# Substitutions in a minibinder against a ribosome hibernation promoting factor

The starting design was a helical minibinder of 63 residues, and its target was the ribosome hibernation promoting factor of a Clostridiales bacterium. Every structure here was computed, and every statement about binding was inferred from those models without measurement.

Target sequence: MKFVYIGKGMEVSESLKARVEKKLGKMERYFNKEAEATVRFKQQKGARNIIEITVSVGSLILRAEESSNDMYLSIDRAVDKLESQLRRYRTKLDKHLRDAKAEPVADLAVEDVYEEATYDVVRTKKFAVKPMSVEDAITQMELLGHDFFLFLNEDVDTMCVLYRRNDGSYGMLQPEM

Starting binder sequence: HLSPEEYERRFQEAKREVDEILRRMGIEFQTERYRMMFIYLAGEILVMFPGLDPEALVEQLLQ

Modelled complex:
Amino acid sequence: MKFVYIGKGMEVSESLKARVEKKLGKMERYFNKEAEATVRFKQQKGARNIIEITVSVGSLILRAEESSNDMYLSIDRAVDKLESQLRRYRTKLDKHLRDAKAEPVADLAVEDVYEEATYDVVRTKKFAVKPMSVEDAITQMELLGHDFFLFLNEDVDTMCVLYRRNDGSYGMLQPEM
Amino acid sequence: HLSPEEYERRFQEAKREVDEILRRMGIEFQTERYRMMFIYLAGEILVMFPGLDPEALVEQLLQ
């Protein structure tokens, strides 16, 4: 597993890195591809120690964020949350990884796509809507912890958005085309 | 309990706002059809959930 560490307003100590790598490395056995973990640390006023962990493996993205009065506690909680998510969805995750001939999930962060140069070129950010089944899209939405999830629905060959209803069921919107 | 006319007015306003957000962010879809579908779906969500921040919604959908 490849690790990337980002400190926002703080240095990331070797002790913090070691704690993350020890706990998060155990999750690599669930993947049949090399995973990349981006780990963001932030300290805020009031003893708020925030960690965000994003794990990318093939077309799957997992994310957890935790905050506490102790960064080591925040690490433990974030990793435990990710592990719990994976155990609940292990069968779907294994299927997705084995069937992942599809392109990786497009870069979901808003990043500039550099065109070959010019003096006054307006930067564009390319976004590719990933095709998947409704079942896989539900799994991805749950792993991201999102309220809304956009995908290209392979079952009906159109763009759809999943959302969570108040009763815990799922709703889906598709355009009337 | 919106009237059909008020719903349509809010929907067109929401779509215009989504389109403006996409232009400001410089987002390029695979096709113009995909852009139109995105605007349609995001606009529908904004009318269905009137408390949402339009920019935050668009950012989440593009993640």
């Amino acid at each position: 597993m490849k690790f990337v560490y980002i400190g926002k307003g703080m240095e990331v100590s070797e002790s913090l890195k070691a704690r993350v790598e020890k706990k998060l490395g155990k999750m690599e056995r669930y993947f049949n591809k090399e995973a990349e973990a981006t780990v963001r640390f932030k300290q805020q006023k009031g003893a708020r120690n925030i960690i965000e962990i994003t794990v990318s493996v093939g077309s799957l993205i997992l994310r957890a964020e935790e905050s506490s009065n102790d960064m080591y506690l925040s690490i433990d909680r974030a990793v435990d949350k990710l592990e719990s998510q994976l155990r609940r969805y292990r069968t779907k995750l294994d299927k997705h990884l084995r069937d992942a001939k599809a392109e990786p999930v497009a870069d979901l962060a808003v990043e500039d796509v550099y065109e070959e140069a010019t003096y006054d070129v307006v930067r564009t950010k390319k976004f590719a809507v990933k095709p998947m089944s409704v079942e896989d899209a539900i799994t991805q939405m749950e792993l991201l912890g999102h309220d809304f999830f956009l995908f290209l629905n392979e079952d009906v060959d159109t763009m759809c958005v999943l959302y969570r209803r108040n009763d815990g069921s799922y709703g889906m919107l598709q355009p009337e085309m | 309990h919106l009237s059909p006319e008020e719903y349509e007015r809010r929907f067109q306003e929401a779509k215009r706002e989504v389109d403006e957000i996409l232009r400001r962010m410089g987002i390029e879809f695979q096709t113009e059809r995909y852009r139109m579908m995105f605007i349609y779906l995001a606009g529908e969500i904004l009318v269905m959930f009137p408390g949402l921040d339009p920019e935050a919604l668009v950012e989440q959908l593009l993640q």

The binder laid its second and third helices across the target's strands. Binder Leu41, Ile45, Met48, Phe49 and Leu61 covered a largely hydrophobic surface that included target Phe148, Leu150, Val161, Tyr163 and Leu173. To one side, binder Met37 and Tyr40 reached target Pro175. In the loop after the first helix, binder Gly26 and Glu28 made backbone hydrogen bonds with the target segment from Lys125 to Phe127.

Each round placed substitutions in the best binder so far, called the template, and was judged against it.

## Round 1

The sequence containing p.Tyr40Met was predicted to bind the target about as tightly as the template. In helix 2, Tyr40 had rested on target Pro175, whereas methionine rested on target Met177. One hydrophobic contact apparently compensated for the other, and tyrosine was kept.

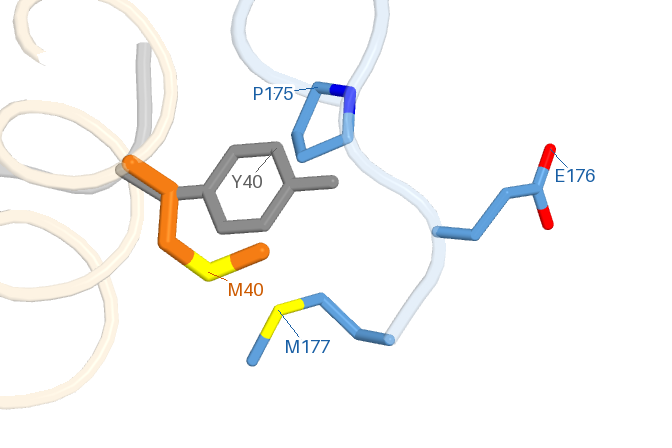
The p.Tyr40Met site near target Pro175 and Met177, with the old side chain gray, the new one orange and target residues blue. Throughout, dashed lines are the polar contacts of just the one model drawn; the text goes by what most predictions agree on, which may be fewer bonds.

## Round 2

The p.Met37Gln variant was a better predicted binder than the template and replaced it. Met37, in helix 2, had lain against target Met159 and Pro175. Glutamine kept those contacts, reached target Met177, and hydrogen-bonded to target Thr158 and the Met159 backbone. Binder Tyr34 also gained target Val129, and binder Tyr40 gained Met177. The amide probably helped by pairing with polar groups that methionine could only cover.

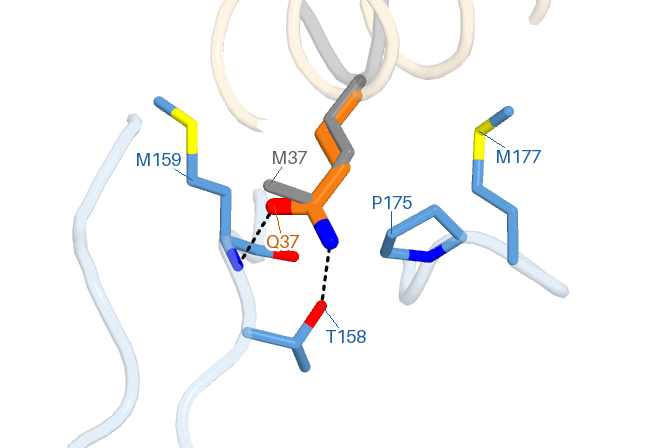
The p.Met37Gln site with target Thr158, Met159, Pro175 and Met177.

## Round 3

Next came p.Ile27Val with p.Leu61Phe, which together improved predicted binding and were both carried forward. In the loop, Ile27 had leaned on target Lys125, while valine only grazed Lys125 and Phe127. In helix 3, phenylalanine met the same target residues as leucine: Phe148, Leu150 and Val161. Binder Phe38, Leu41 and Ile45 gained packing, although binder Gln60 and Gln63 lost hydrogen bonds. The larger ring may have filled the hydrophobic surface better, but neither substitution was tested alone.

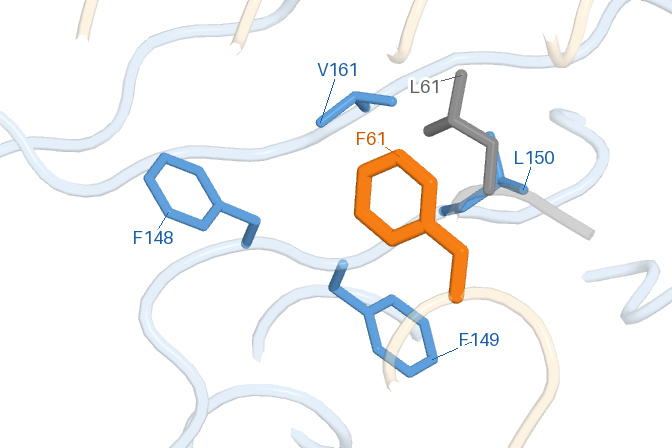
The p.Leu61Phe site with target Phe148, Leu150 and Val161.

## Round 4

With p.Val27Gln and p.Tyr34Phe, the predicted interaction was severely undermined, and both were discarded. Val27 had been marginal at the interface, while Tyr34, in helix 2, had touched target Val129 and Met159. The variant could not be placed reliably on the target, so the effects of a polar loop residue and a missing hydroxyl remained unresolved.

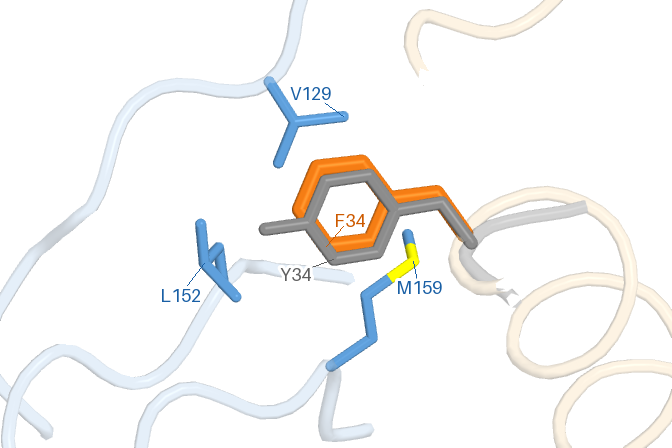
The p.Tyr34Phe site with target Val129, Leu152 and Met159.

## Round 5

The sequence containing p.Leu57Met bound more loosely in the prediction and was dropped. Leu57, in helix 3, had sat against target Phe148, but methionine found no consistent partner. Binder Leu41 also lost target Leu150, while binder Phe38 gained Met159. Branched leucine may have held this spot better than the more flexible methionine.

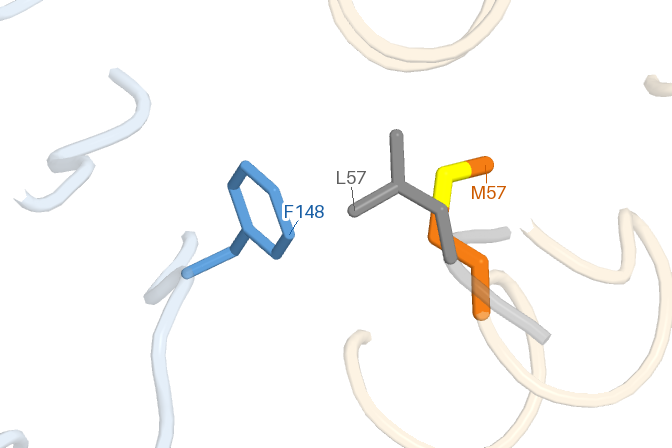
The p.Leu57Met site beside target Phe148.

## Round 6

The variant carrying p.Phe29His and p.Gln37Met was a far worse predicted binder than the template, which stayed unchanged. Loop residue Phe29 had packed against target Phe127, and Gln37 had hydrogen-bonded to target Thr158 and the backbones of Met159 and Met177. No dependable model of the complex emerged. Methionine at 37 had been compatible with a docked starting design, which suggested that the more polar histidine, or the combination, contributed.

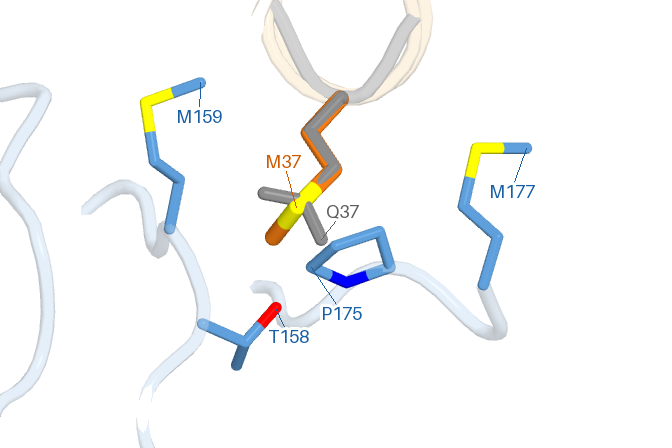
The p.Gln37Met site with target Thr158, Met159, Pro175 and Met177, the variant laid onto the earlier design's pose.

## Round 7

The pair p.Gln37Glu and p.Tyr40Glu greatly worsened predicted binding and was rejected. Glu37 still hydrogen-bonded to target Thr158 and the Met159 backbone, and both glutamates touched target Pro175, but both positions lost target Met177. Glutamate lacks glutamine's hydrogen-bond donor and tyrosine's broad ring. The added negative charges may also have been unwelcome near target Glu176, though the two substitutions could not be separated.

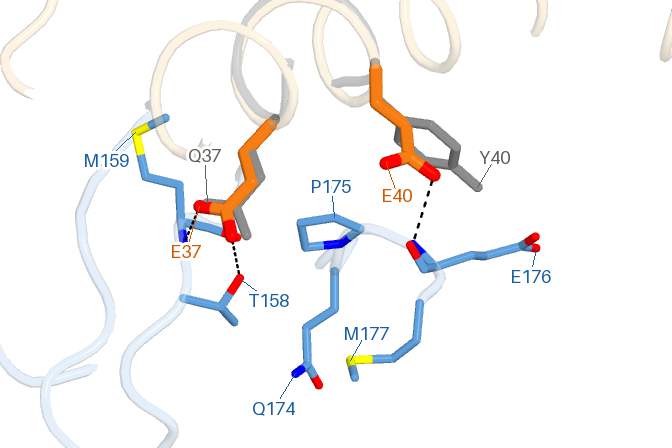
The p.Gln37Glu and p.Tyr40Glu sites with target Thr158, Met159, Pro175, Glu176 and Met177.

## Round 8

Owing to p.Phe49Ala and p.Gln60Lys, the modelled interaction was greatly weakened, and neither was kept. Phe49, in the loop after helix 2, had covered target Phe148 and Tyr163. Gln60, in helix 3, had touched target His146 and hydrogen-bonded to the Phe148 backbone. The variant's placement was too uncertain to read, but removing a ring and exchanging an amide for a charge could each have mattered.

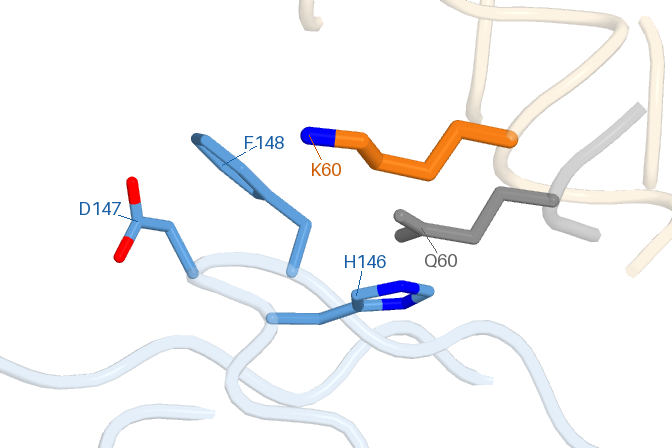
The p.Gln60Lys site with target His146, Asp147 and Phe148.

## Round 9

The sequence containing p.Tyr40Trp was predicted to bind more tightly and became the template. Like tyrosine, tryptophan lay on target Pro175 and Met177. Binder Arg33 newly packed against Met177 and hydrogen-bonded to its backbone, while binder Gln37 lost its bond to target Thr158, and binder Leu41 lost target Leu150 and Gln174. The broader indole plausibly covered the proline and methionine more fully than tyrosine or methionine had.

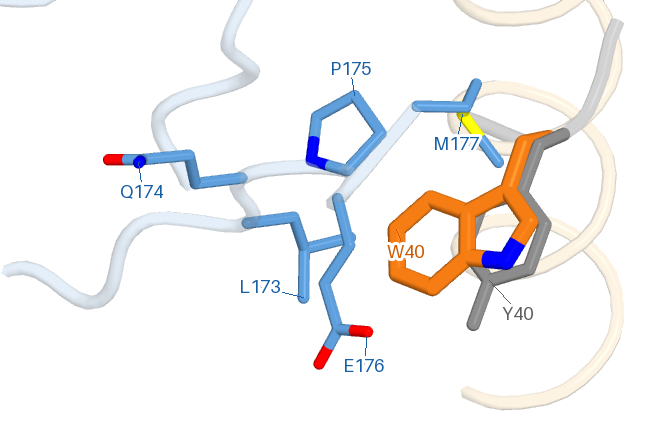
The p.Tyr40Trp site with target Gln174, Pro175, Glu176 and Met177.

## Round 10

The p.Gln60Arg variant was computed to be a far worse binder than the template and was set aside. Arginine still touched target His146 but lacked glutamine's hydrogen bond to the target Phe148 backbone. Contacts also changed around binder Phe29, Tyr34 and Gln37. The lost bond and a positive charge in the vicinity of target Arg63 were plausible causes.

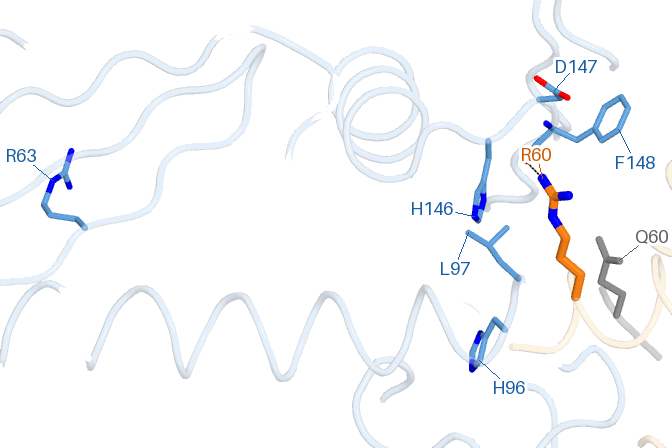
The p.Gln60Arg site with target Arg63, His146, Asp147 and Phe148.

## Round 11

Next was p.Leu52Phe, which left predicted binding about where it was and was not adopted. This loop leucine had touched target Phe148, and phenylalanine added target Asp147. Binder Gln60 gained hydrogen bonds to Asp147, but binder Phe61 lost Phe148, and binder Gln37 traded its bond to the target Met159 backbone for one to Thr158. The extra bulk seemed merely to redistribute contacts.

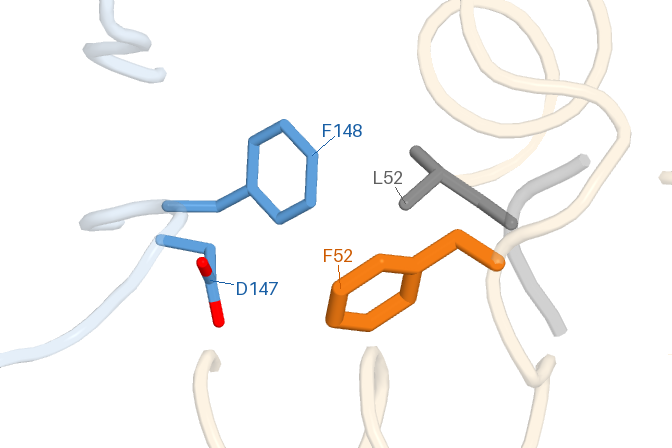
The p.Leu52Phe site with target Asp147 and Phe148.

## Round 12

Due to p.Phe49Asn, the predicted interaction was undermined, so phenylalanine stayed. Where the ring had covered target Phe148 and Tyr163, asparagine only brushed Phe148. The binder shifted, and its Met48 also lost Tyr163. A small polar side chain probably could not cover this aromatic patch, consistent with the result for the alanine-containing pair in round 8.

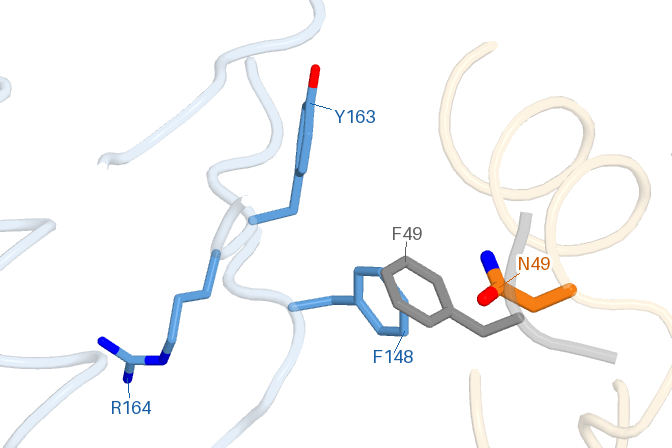
The p.Phe49Asn site with target Phe148, Tyr163 and Arg164.

## Round 13

The sequence containing p.Phe29Tyr was expected to bind more loosely and was not retained. Tyrosine still met target Phe127, but the binder moved, bringing its Val27 against Phe127 and its Gln30 into a hydrogen bond with that residue's backbone. These gains did not explain the decline. The site may have disfavored polar rings, which would also fit the histidine in round 6.

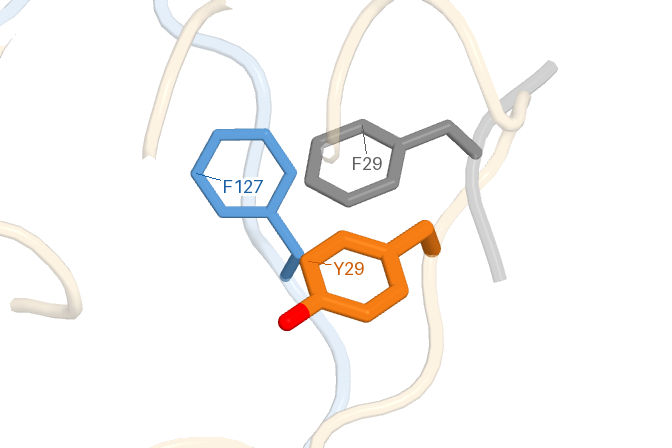
The p.Phe29Tyr site beside target Phe127.

## Round 14

The variant with p.Gln30Glu and p.Ile45Val was about as good a predicted binder as the template, which was retained. Neither glutamine nor glutamate at loop position 30 engaged the target consistently. In helix 2, Ile45 had touched target Phe148, Val161, Tyr163 and Leu173, while the shorter valine reached only Phe148. The contacts did not explain why this cost so little, and compensation between the substitutions remained possible.

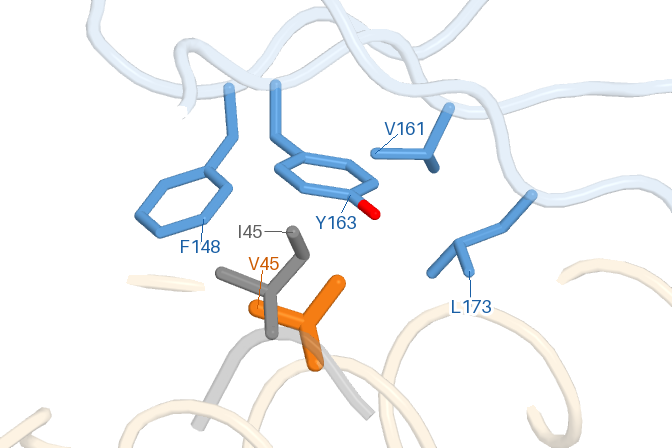
The p.Ile45Val site with target Phe148, Val161, Tyr163 and Leu173.

## Round 15

Then came p.Met25Arg, which made little difference to predicted binding and was not carried forward. Met25, in helix 1, had only skimmed target Lys125, and arginine formed no lasting contact. A position this peripheral presumably had little to lose.

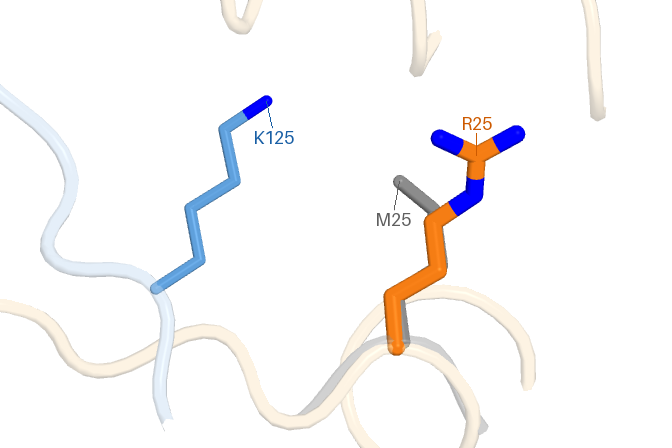
The p.Met25Arg site near target Lys125.

## Round 16

With p.Gly26Ser, the modelled interaction was essentially undisturbed, and glycine was kept. Both residues hydrogen-bonded to target Lys125 from backbone to backbone, although binder Arg33 lost its packing against target Met177. Because the loop's bond used main-chain atoms, a small side chain could apparently be accommodated.

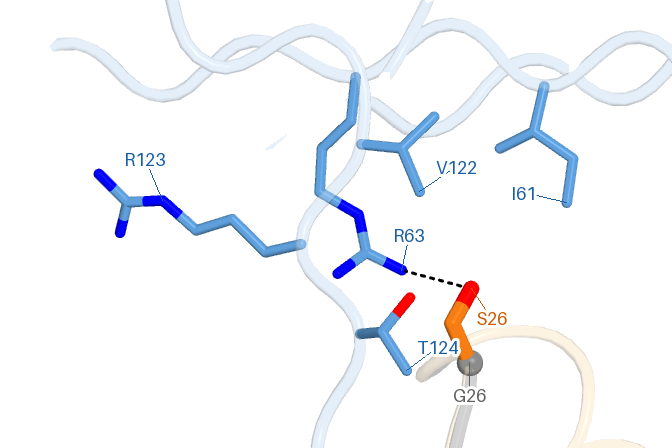
The p.Gly26Ser site near target Arg63, Val122, Arg123 and Thr124, with the old binder laid onto the new pose.

## Round 17

The sequence containing p.Phe61Tyr bound far more loosely in the prediction and was discarded. Tyrosine kept target Phe148 and Leu150 but lost Val161. The binder was displaced, and its Ile45 and Met48 both lost target Leu173. A new salt bridge from binder Arg33 to target Asp157 did not compensate. The hydroxyl probably fitted poorly in a hydrophobic site that had accepted leucine and phenylalanine.

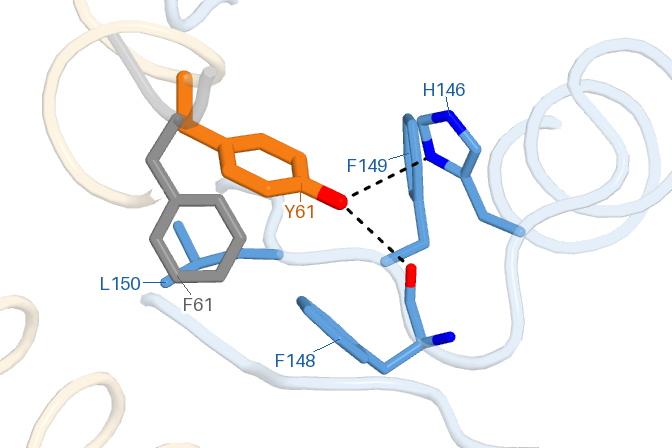
The p.Phe61Tyr site with target His146, Phe148 and Leu150, the old binder laid onto the new pose.

## Round 18

The p.Gln60Lys variant was a worse predicted binder than the template and was rejected. Lysine lost glutamine's contact with target His146 and its hydrogen bond to the Phe148 backbone, and it placed a positive charge near target Arg63. As with arginine, a lost bond and repulsion were likely contributors. Lysine could therefore have accounted for part of the decline in round 8.

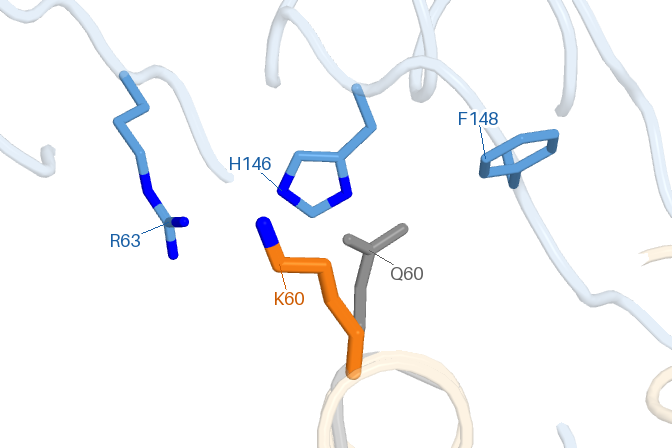
The p.Gln60Lys site with target Arg63, His146 and Phe148.

## The final design and what the target favored

The best design was the template from round 9, carrying p.Ile27Val, p.Met37Gln, p.Tyr40Trp and p.Leu61Phe. It was predicted to bind far better than the starting design, and its interface was modelled with confidence.

Final binder sequence: HLSPEEYERRFQEAKREVDEILRRMGVEFQTERYRMQFIWLAGEILVMFPGLDPEALVEQFLQ

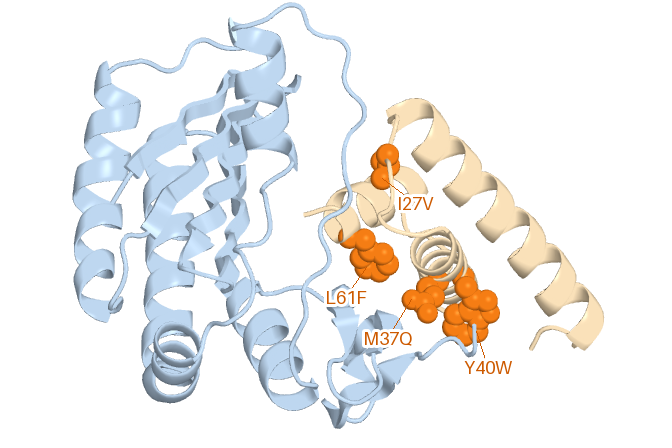
The whole final complex, with the target pale blue, the binder pale orange and side chains that differ from the start as orange spheres.

The predictions favored hydrophobic coverage of target Phe148, Leu150, Val161, Tyr163 and Leu173. Binder Leu41, Ile45, Met48, Phe49 and Phe61 supplied most of it, although Leu41 and Met48 were never varied. Phenylalanine suited positions 49 and 61, as well as position 29 against target Phe127, and leucine was preferred to methionine at 57.

Around this center, the models favored tryptophan at binder position 40, over target Pro175 and Met177, and glutamine at 37 and 60, where neutral amides could hydrogen-bond to the target's backbone. The binder loop at 26 and 28 attached through its own backbone, and the changes tried at 25, 26 and 52 mattered little.

The predictions disfavored a ring hydroxyl at binder position 29 or 61, a small polar residue at 49, glutamates at 37 and 40 together, and a positive charge at 60, near target Arg63.